# Shaping a helical minibinder against a CapF domain protein

The target is a bacterial protein annotated as containing the C-terminal domain of CapF, a capsular polysaccharide assembly protein. Its site is a patch of largely hydrophobic strands bordered by loops, against which a 91-residue minibinder laid its first and third helices.

Target sequence: MGKVRRLAIGEKAWTDARGWVLNPLPLAGLEGKPLGNFHVASMQPGAIRGNHAHGSAAEWLLFCGGPAALIAGEEEILVSGTEPELFEIPPGLPHAIVNRSDREIFVVVFYEEKELQTAPAKLL

Starting binder: SEEEEEAAQRRPFAEVINAMIAYMQQEAQSVSNPELRQQLLDMINFLQEMLALAEQGEASAAELREAVREAQAFIDDYQRERAGDDSDASS

Predicted starting complex, target first:
Amino acid sequence: MGKVRRLAIGEKAWTDARGWVLNPLPLAGLEGKPLGNFHVASMQPGAIRGNHAHGSAAEWLLFCGGPAALIAGEEEILVSGTEPELFEIPPGLPHAIVNRSDREIFVVVFYEEKELQTAPAKLL
Amino acid sequence: SEEEEEAAQRRPFAEVINAMIAYMQQEAQSVSNPELRQQLLDMINFLQEMLALAEQGEASAAELREAVREAQAFIDDYQRERAGDDSDASS
């Protein structure tokens, strides 16, 4: 199984008069490619999502807010929430996410396939 | 300050909205159905207007949250309709 990758955001972010803009698709290598799925997961304080593995394709998670954590394989990755953070979950890697803040946060989820094969894998 | 707290509360919603706009901009460049393309462009414009209002202090975190919900529902419907159009476009 591969390992989760944190993708560098600073070089692909830019700022204009309205603030900063982040386009996660080029960072994931998906620029110009139709995605099979894109959705947003809302997470109330203490919420846990995931506890599964996907067998066929990579999945990308963009954390918007925090503190939170991404548990992936045997790693625990802390997400501060001071800026957006993007992660690539390789095929087959068990993972779960948790909102460790006292506020609602969002995780933007996208991948190339229309559906992911999903098997349970309890980590949290 | 109170203004700094309000801006901090808006930031995660603005981050989500920016990601949604980026996704829909890319889809608008590739989708073949002109009616679906126009729907994408209309939603992008709505979200860009919401972000502009938020920068001016004229949209609350609650209003941005509602915009996220509306955009999410639109994206779900778009993805369903796109799949139907992809089937029809095949020959």

All structures and binding effects here were computed, not measured.

## Helix 1 and the strand face

The first candidate carried E5Q+R11Q+E15K+Y23N. Binder Glu5 and Arg11 only grazed the target, while Glu15 lay against target Trp20, Cys64 and Pro84, and Tyr23 against target Leu35 and Phe38. It was expected to be a far weaker binder, and no reliable complex emerged. Removing the ring from that hydrophobic pair is a plausible cause, though it was not tested alone.

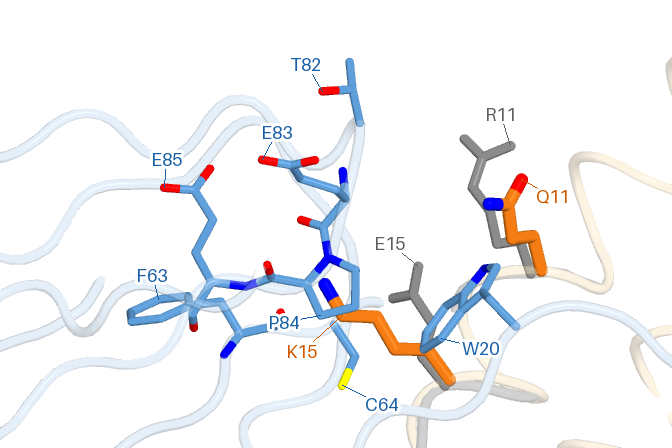
E15K and R11Q laid onto the earlier pose near target Trp20, Cys64 and Pro84, with old side chains gray, new ones orange and target residues blue. These views use one predicted model apiece and draw its polar contacts as dashes; the text follows the consensus of the predictions, so the two can differ.

Next came F13Y+E15K+N18L+A83P. Besides Glu15, this changed binder Phe13, which rested on target Phe106, and Asn18 and Ala83, which made only glancing contact. Weaker binding was expected. Tyr13 added a hydrogen bond to target Glu104 and Leu18 met target Trp20 and Leu22, but Lys15 lost Trp20 and binder Pro12 left target Gly65. Those losses, or a proline disturbing helix 3, may have outweighed the gains.

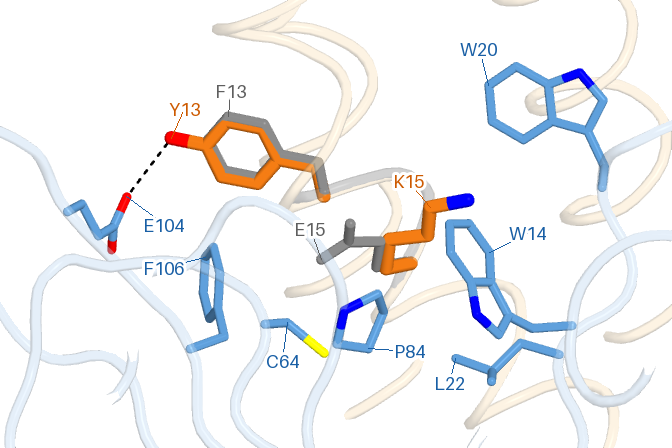
E15K and F13Y near target Cys64, Pro84, Glu104 and Phe106.

In P12M+Q26N, the outgoing Pro12 touched target Gly65, while Gln26 lay on target Leu25 and hydrogen-bonded to the backbone of Leu30, Gly32 and Lys33. This candidate was expected to be a stronger binder and became the working design. Met12 reached target Cys64 and Phe106 as well as Gly65, and the shorter Asn26 kept the bonds to Gly32 and Lys33. Methionine covers more nonpolar surface and suits a helix better than proline, but either substitution could have contributed.

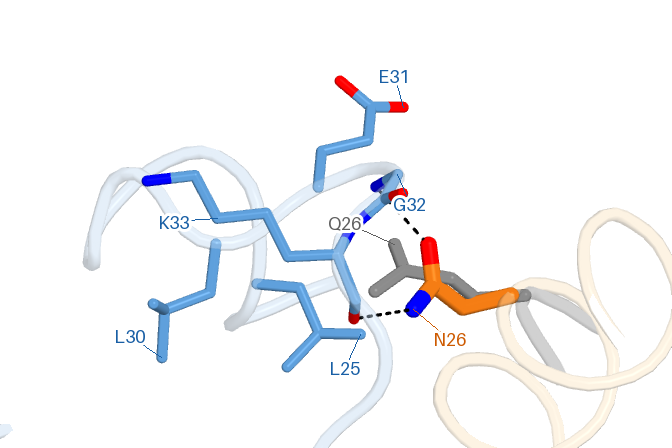
Q26N beside target Leu25 and the Leu30 to Lys33 loop.

V16P+Y23F+N26Q+I75L altered binder Val16, seated on target Val40, Cys64 and Phe106, along with Tyr23, the loop-binding Asn26, and Ile75 on target Phe38. Expected binding was about the same, so the working design stayed. Pro16, Phe23 and Leu75 kept their predecessors' partners, and Gln26 recovered its earlier bonds, although Met12 slipped off Cys64 and Phe106. Like-for-like chemistry seemed acceptable, and the tyrosine hydroxyl dispensable.

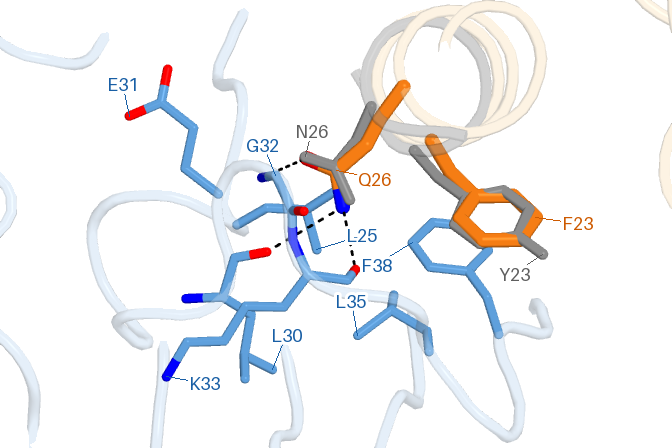
N26Q and Y23F near target Gly32, Lys33, Leu35 and Phe38.

## The ends and flanks of helix 1

Binder Glu5 now formed a salt bridge with target Arg103, while Gln9 had no steady partner. With E5R+Q9M, no real change in binding was expected, and neither substitution was kept. Arg5 sat near the like-charged Arg103 but paired with target Asp102, and Met9 leaned on Arg103. This edge apparently accepted either charge.

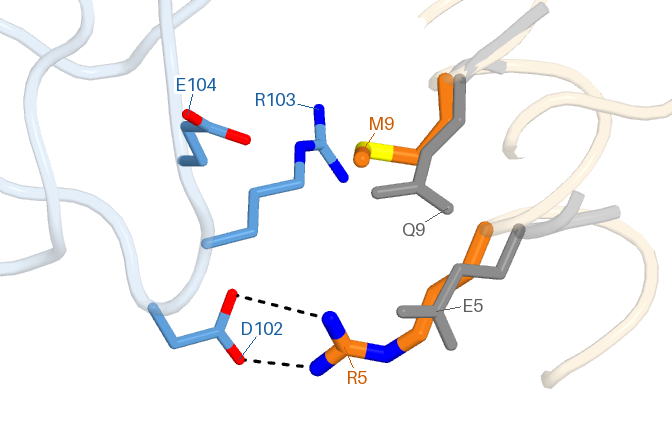
E5R and Q9M beside target Asp102, Arg103 and Glu104.

E5S+M12L+E27V+Q79E replaced Glu5 and Met12, together with binder Glu27 and Gln79, which hydrogen-bonded to the backbone of target Leu35 and Phe38, respectively. The candidate was expected to be a weaker binder. Ser5 gave up the salt bridge, Leu12 missed target Gly65 and Val27 lost steady contact, while Glu79 kept its bond. Several small losses may have added up.

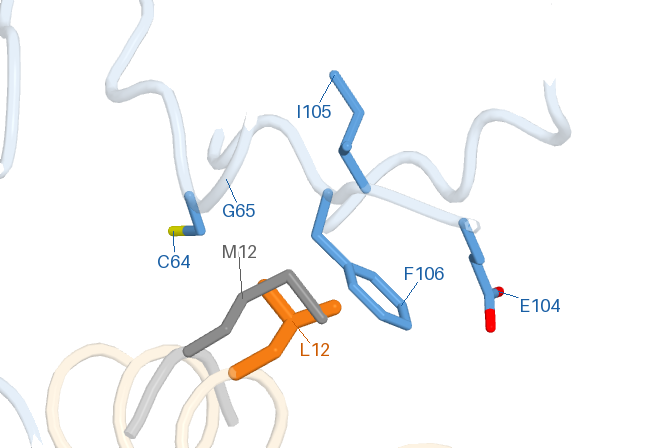
M12L against target Cys64, Gly65 and Phe106.

The following candidate was E15S+A19S+N26D+I75M. Binder Glu15 touched target Pro84, Ala19 nestled against target Pro24 and Val108, Asn26 held the loop backbone, and Ile75 met target Phe38. Much weaker binding was expected, with no dependable placement on the target. Ser19 would put a hydroxyl in a nonpolar spot, and Asp26 lacks the side-chain amide that can donate to backbone carbonyls. Either could have hurt.

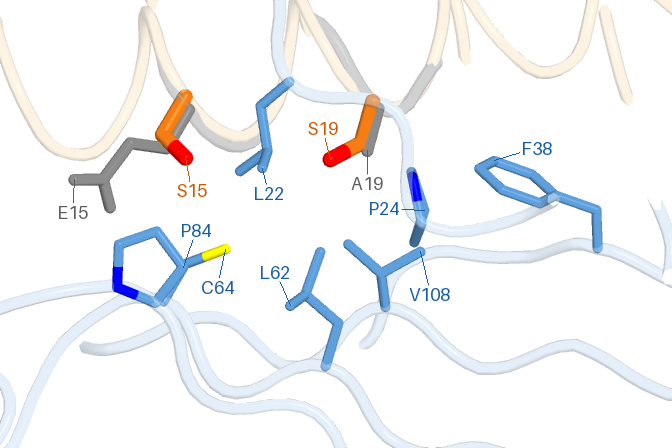
A19S and E15S laid onto the earlier pose near target Pro24, Pro84 and Val108.

E15W+Y23F+S30L+D86E revisited Glu15 and Tyr23, and also changed binder Ser30 and Asp86, which merely brushed target Pro34 and Lys114, respectively. Expected to be a stronger binder, it became the working design. Trp15 spread over target Cys64, Thr82, Glu83 and Pro84, and Phe23 stayed on Leu35 and Phe38. Leu30 covered target Gly32 to Pro34, and Glu86 formed a salt bridge with Lys114. The broad indole ring is an attractive explanation, but no candidate isolated it.

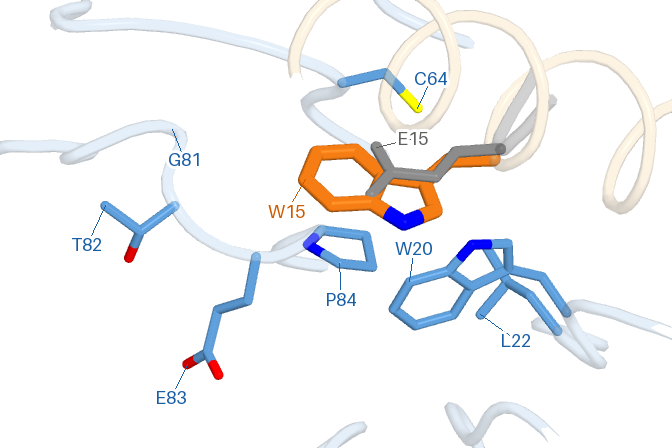
E15W against target Cys64, Thr82, Glu83 and Pro84.

V16D+E55D changed binder Val16, still on target Val40, Cys64 and Phe106, and Glu55, a helix 2 residue that skimmed the target loop around Arg18. This was expected to be a far weaker binder, and it yielded no credible complex. Burying a carboxylate among nonpolar side chains is costly, making Asp16 a likelier cause than the conservative change at 55.

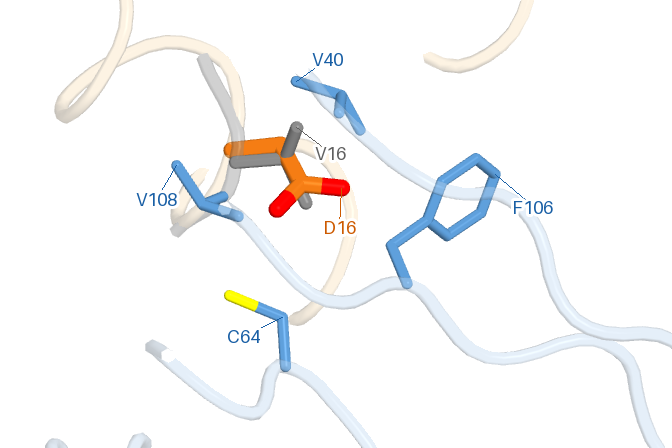
V16D laid onto the earlier pose among target Val40, Cys64, Phe106 and Val108.

## The Gly32 to Phe38 stretch and helix 3

In A14V+L30F+R82Q+E86A, binder Ala14 had no steady contact, Leu30 covered the target loop, Arg82 bonded to the backbone of target Leu35 and Gly36, and Glu86 paired with target Lys114. Expected binding hardly moved, and the working design was retained. Phe30 covered the same loop, while Val14, Gln82 and Ala86 held nothing. The polar links at the end of helix 3 therefore looked optional, although a regained bond from binder Glu27 to target Leu35 may have compensated.

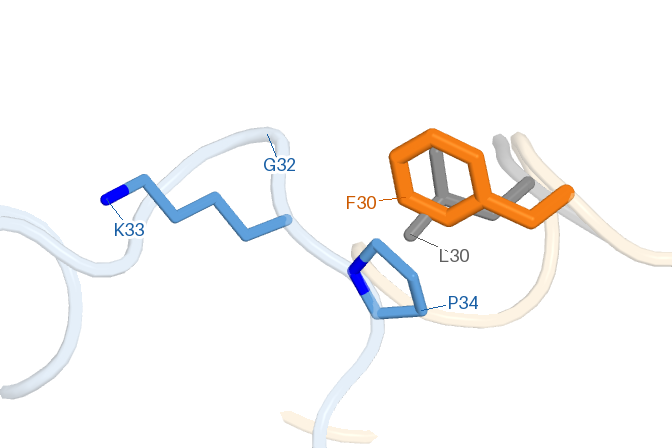
L30F over target Gly32, Lys33 and Pro34.

A14N+L30Q put amides in place of the same free Ala14 and loop-covering Leu30. It was expected to bind about as well and was not adopted. Asn14 found no partner, while Gln30 touched target Pro34 and hydrogen-bonded to the Lys33 backbone. This loop seemed to accept polar and nonpolar neighbors alike.

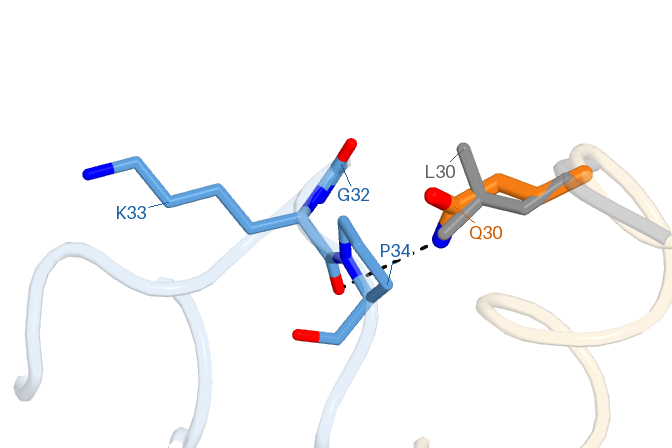
L30Q beside target Gly32, Lys33 and Pro34.

E5R+Q79L exchanged the binder residues that bridged to target Arg103 and bonded to the Phe38 backbone. Comparable binding was expected, leaving the working design in place. Arg5 lay against the like-charged Arg103 and Leu79 scarcely reached the target, though Glu27 again regained its bond. Neither original link appeared essential.

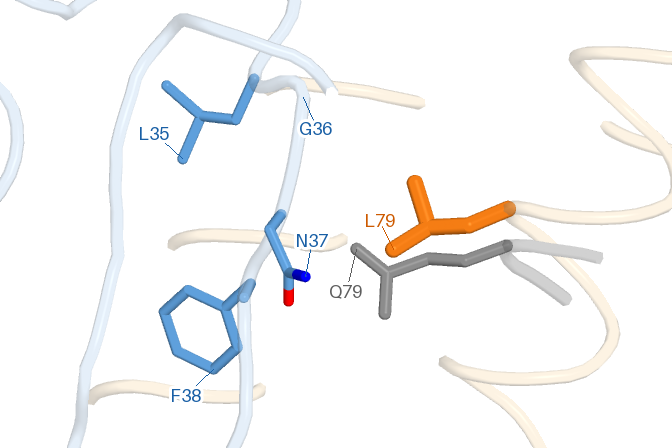
Q79L near target Leu35, Gly36, Asn37 and Phe38.

A14V+F23K changed the noncontacting Ala14 and the binder ring lying on target Leu35 and Phe38. A far weaker binder was expected, and its position on the target was unresolved. Since A14V had been tolerated in another candidate, Lys23 was the probable cause. Like asparagine earlier, it replaced an aromatic ring with a polar group at a hydrophobic patch.

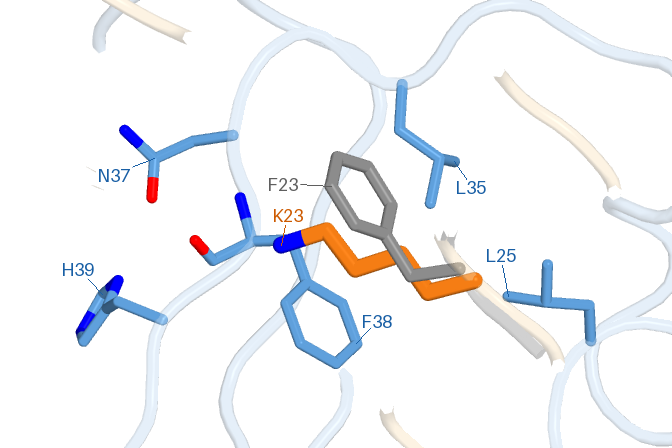
F23K laid onto the earlier pose near target Leu35 and Phe38.

## The charged rim and the Val40 patch

E5Y+R11M replaced binder Glu5, the partner of target Arg103, and Arg11, which had no steady contact. Expected binding was essentially unchanged, so neither was carried forward. Tyr5 lay against Arg103 and hydrogen-bonded to it, perhaps standing in for the salt bridge, while Met11 remained unengaged.

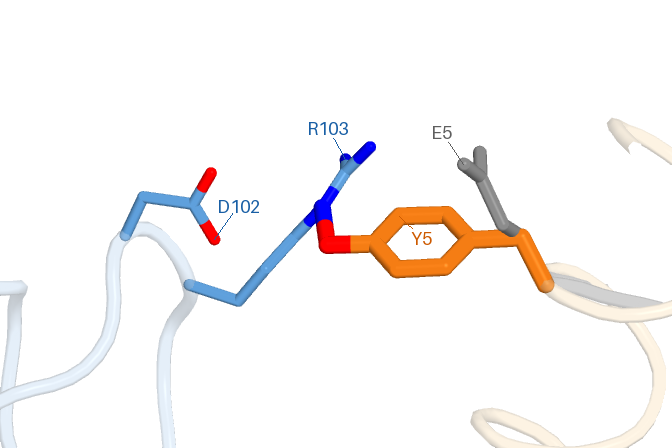
E5Y beside target Asp102 and Arg103.

R82K+E86D preserved the charges of the binder residues holding the target's Leu35 and Gly36 backbone and its Lys114. Similar binding was expected, and the working design stood. Lys82 kept only the Leu35 bond, and Asp86 still paired with Lys114, suggesting that side-chain length mattered little here.

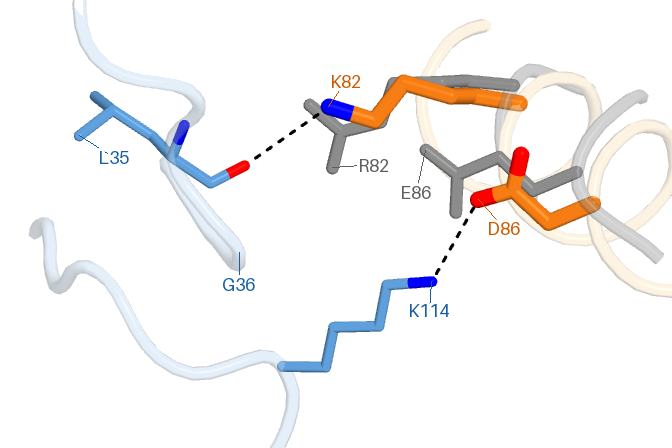
R82K and E86D near target Leu35, Gly36 and Lys114.

V16G+I75M changed binder Val16, on target Val40, Cys64 and Phe106, and Ile75, on target Phe38. It was expected to be a weaker binder. Met75 still reached Phe38, but Gly16 made almost no contact, and binder Met12 and Arg65 both lost target Phe106. Glycine probably left a cavity and loosened the helix, though Met75 cannot be cleared.

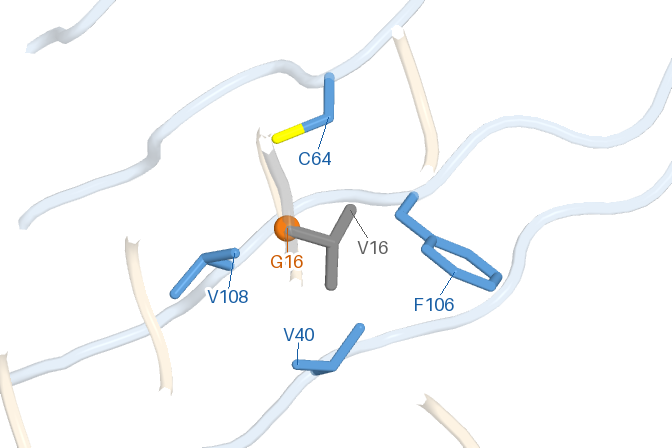
V16G among target Val40, Cys64, Phe106 and Val108.

## The assembled interface

The best design carried P12M+E15W+Y23F+Q26N+S30L+D86E. It was expected to be a far stronger binder than the starting design, with a confidently modelled interface.

Final binder: SEEEEEAAQRRMFAWVINAMIAFMQNEAQLVSNPELRQQLLDMINFLQEMLALAEQGEASAAELREAVREAQAFIDDYQRERAGDESDASS

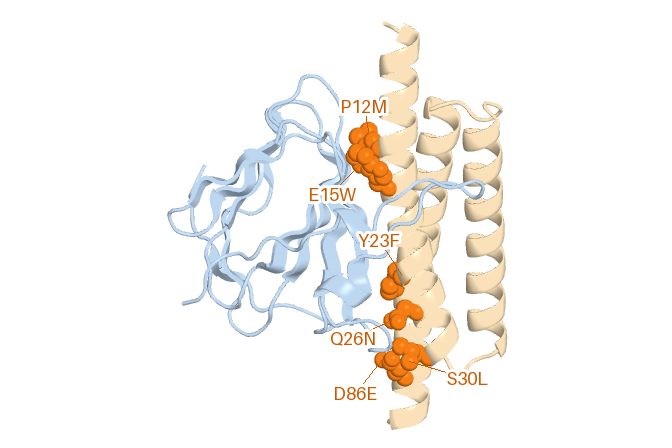
The final complex, with the target pale blue, the binder pale orange and the changed side chains as orange spheres.

The predictions favor a hydrophobic stripe along binder helix 1. Position 16 needs a compact nonpolar side chain against target Val40, Cys64 and Phe106, and position 23 an aromatic ring against target Leu35 and Phe38. Binder Phe13, Ala19, Met20 and Ile75 complete this core. Methionine at 12 and tryptophan at 15, each introduced alongside other substitutions, extend it around target Cys64, while an amide at 26 suits the target's Gly32 and Lys33 backbone.

Binder positions 5, 14, 30, 79, 82 and 86 appear permissive. The predictions argue against charge or glycine at 16 and polar replacements for the ring at 23 and, less certainly, against lysine at 15, serine at 19 and aspartate at 26.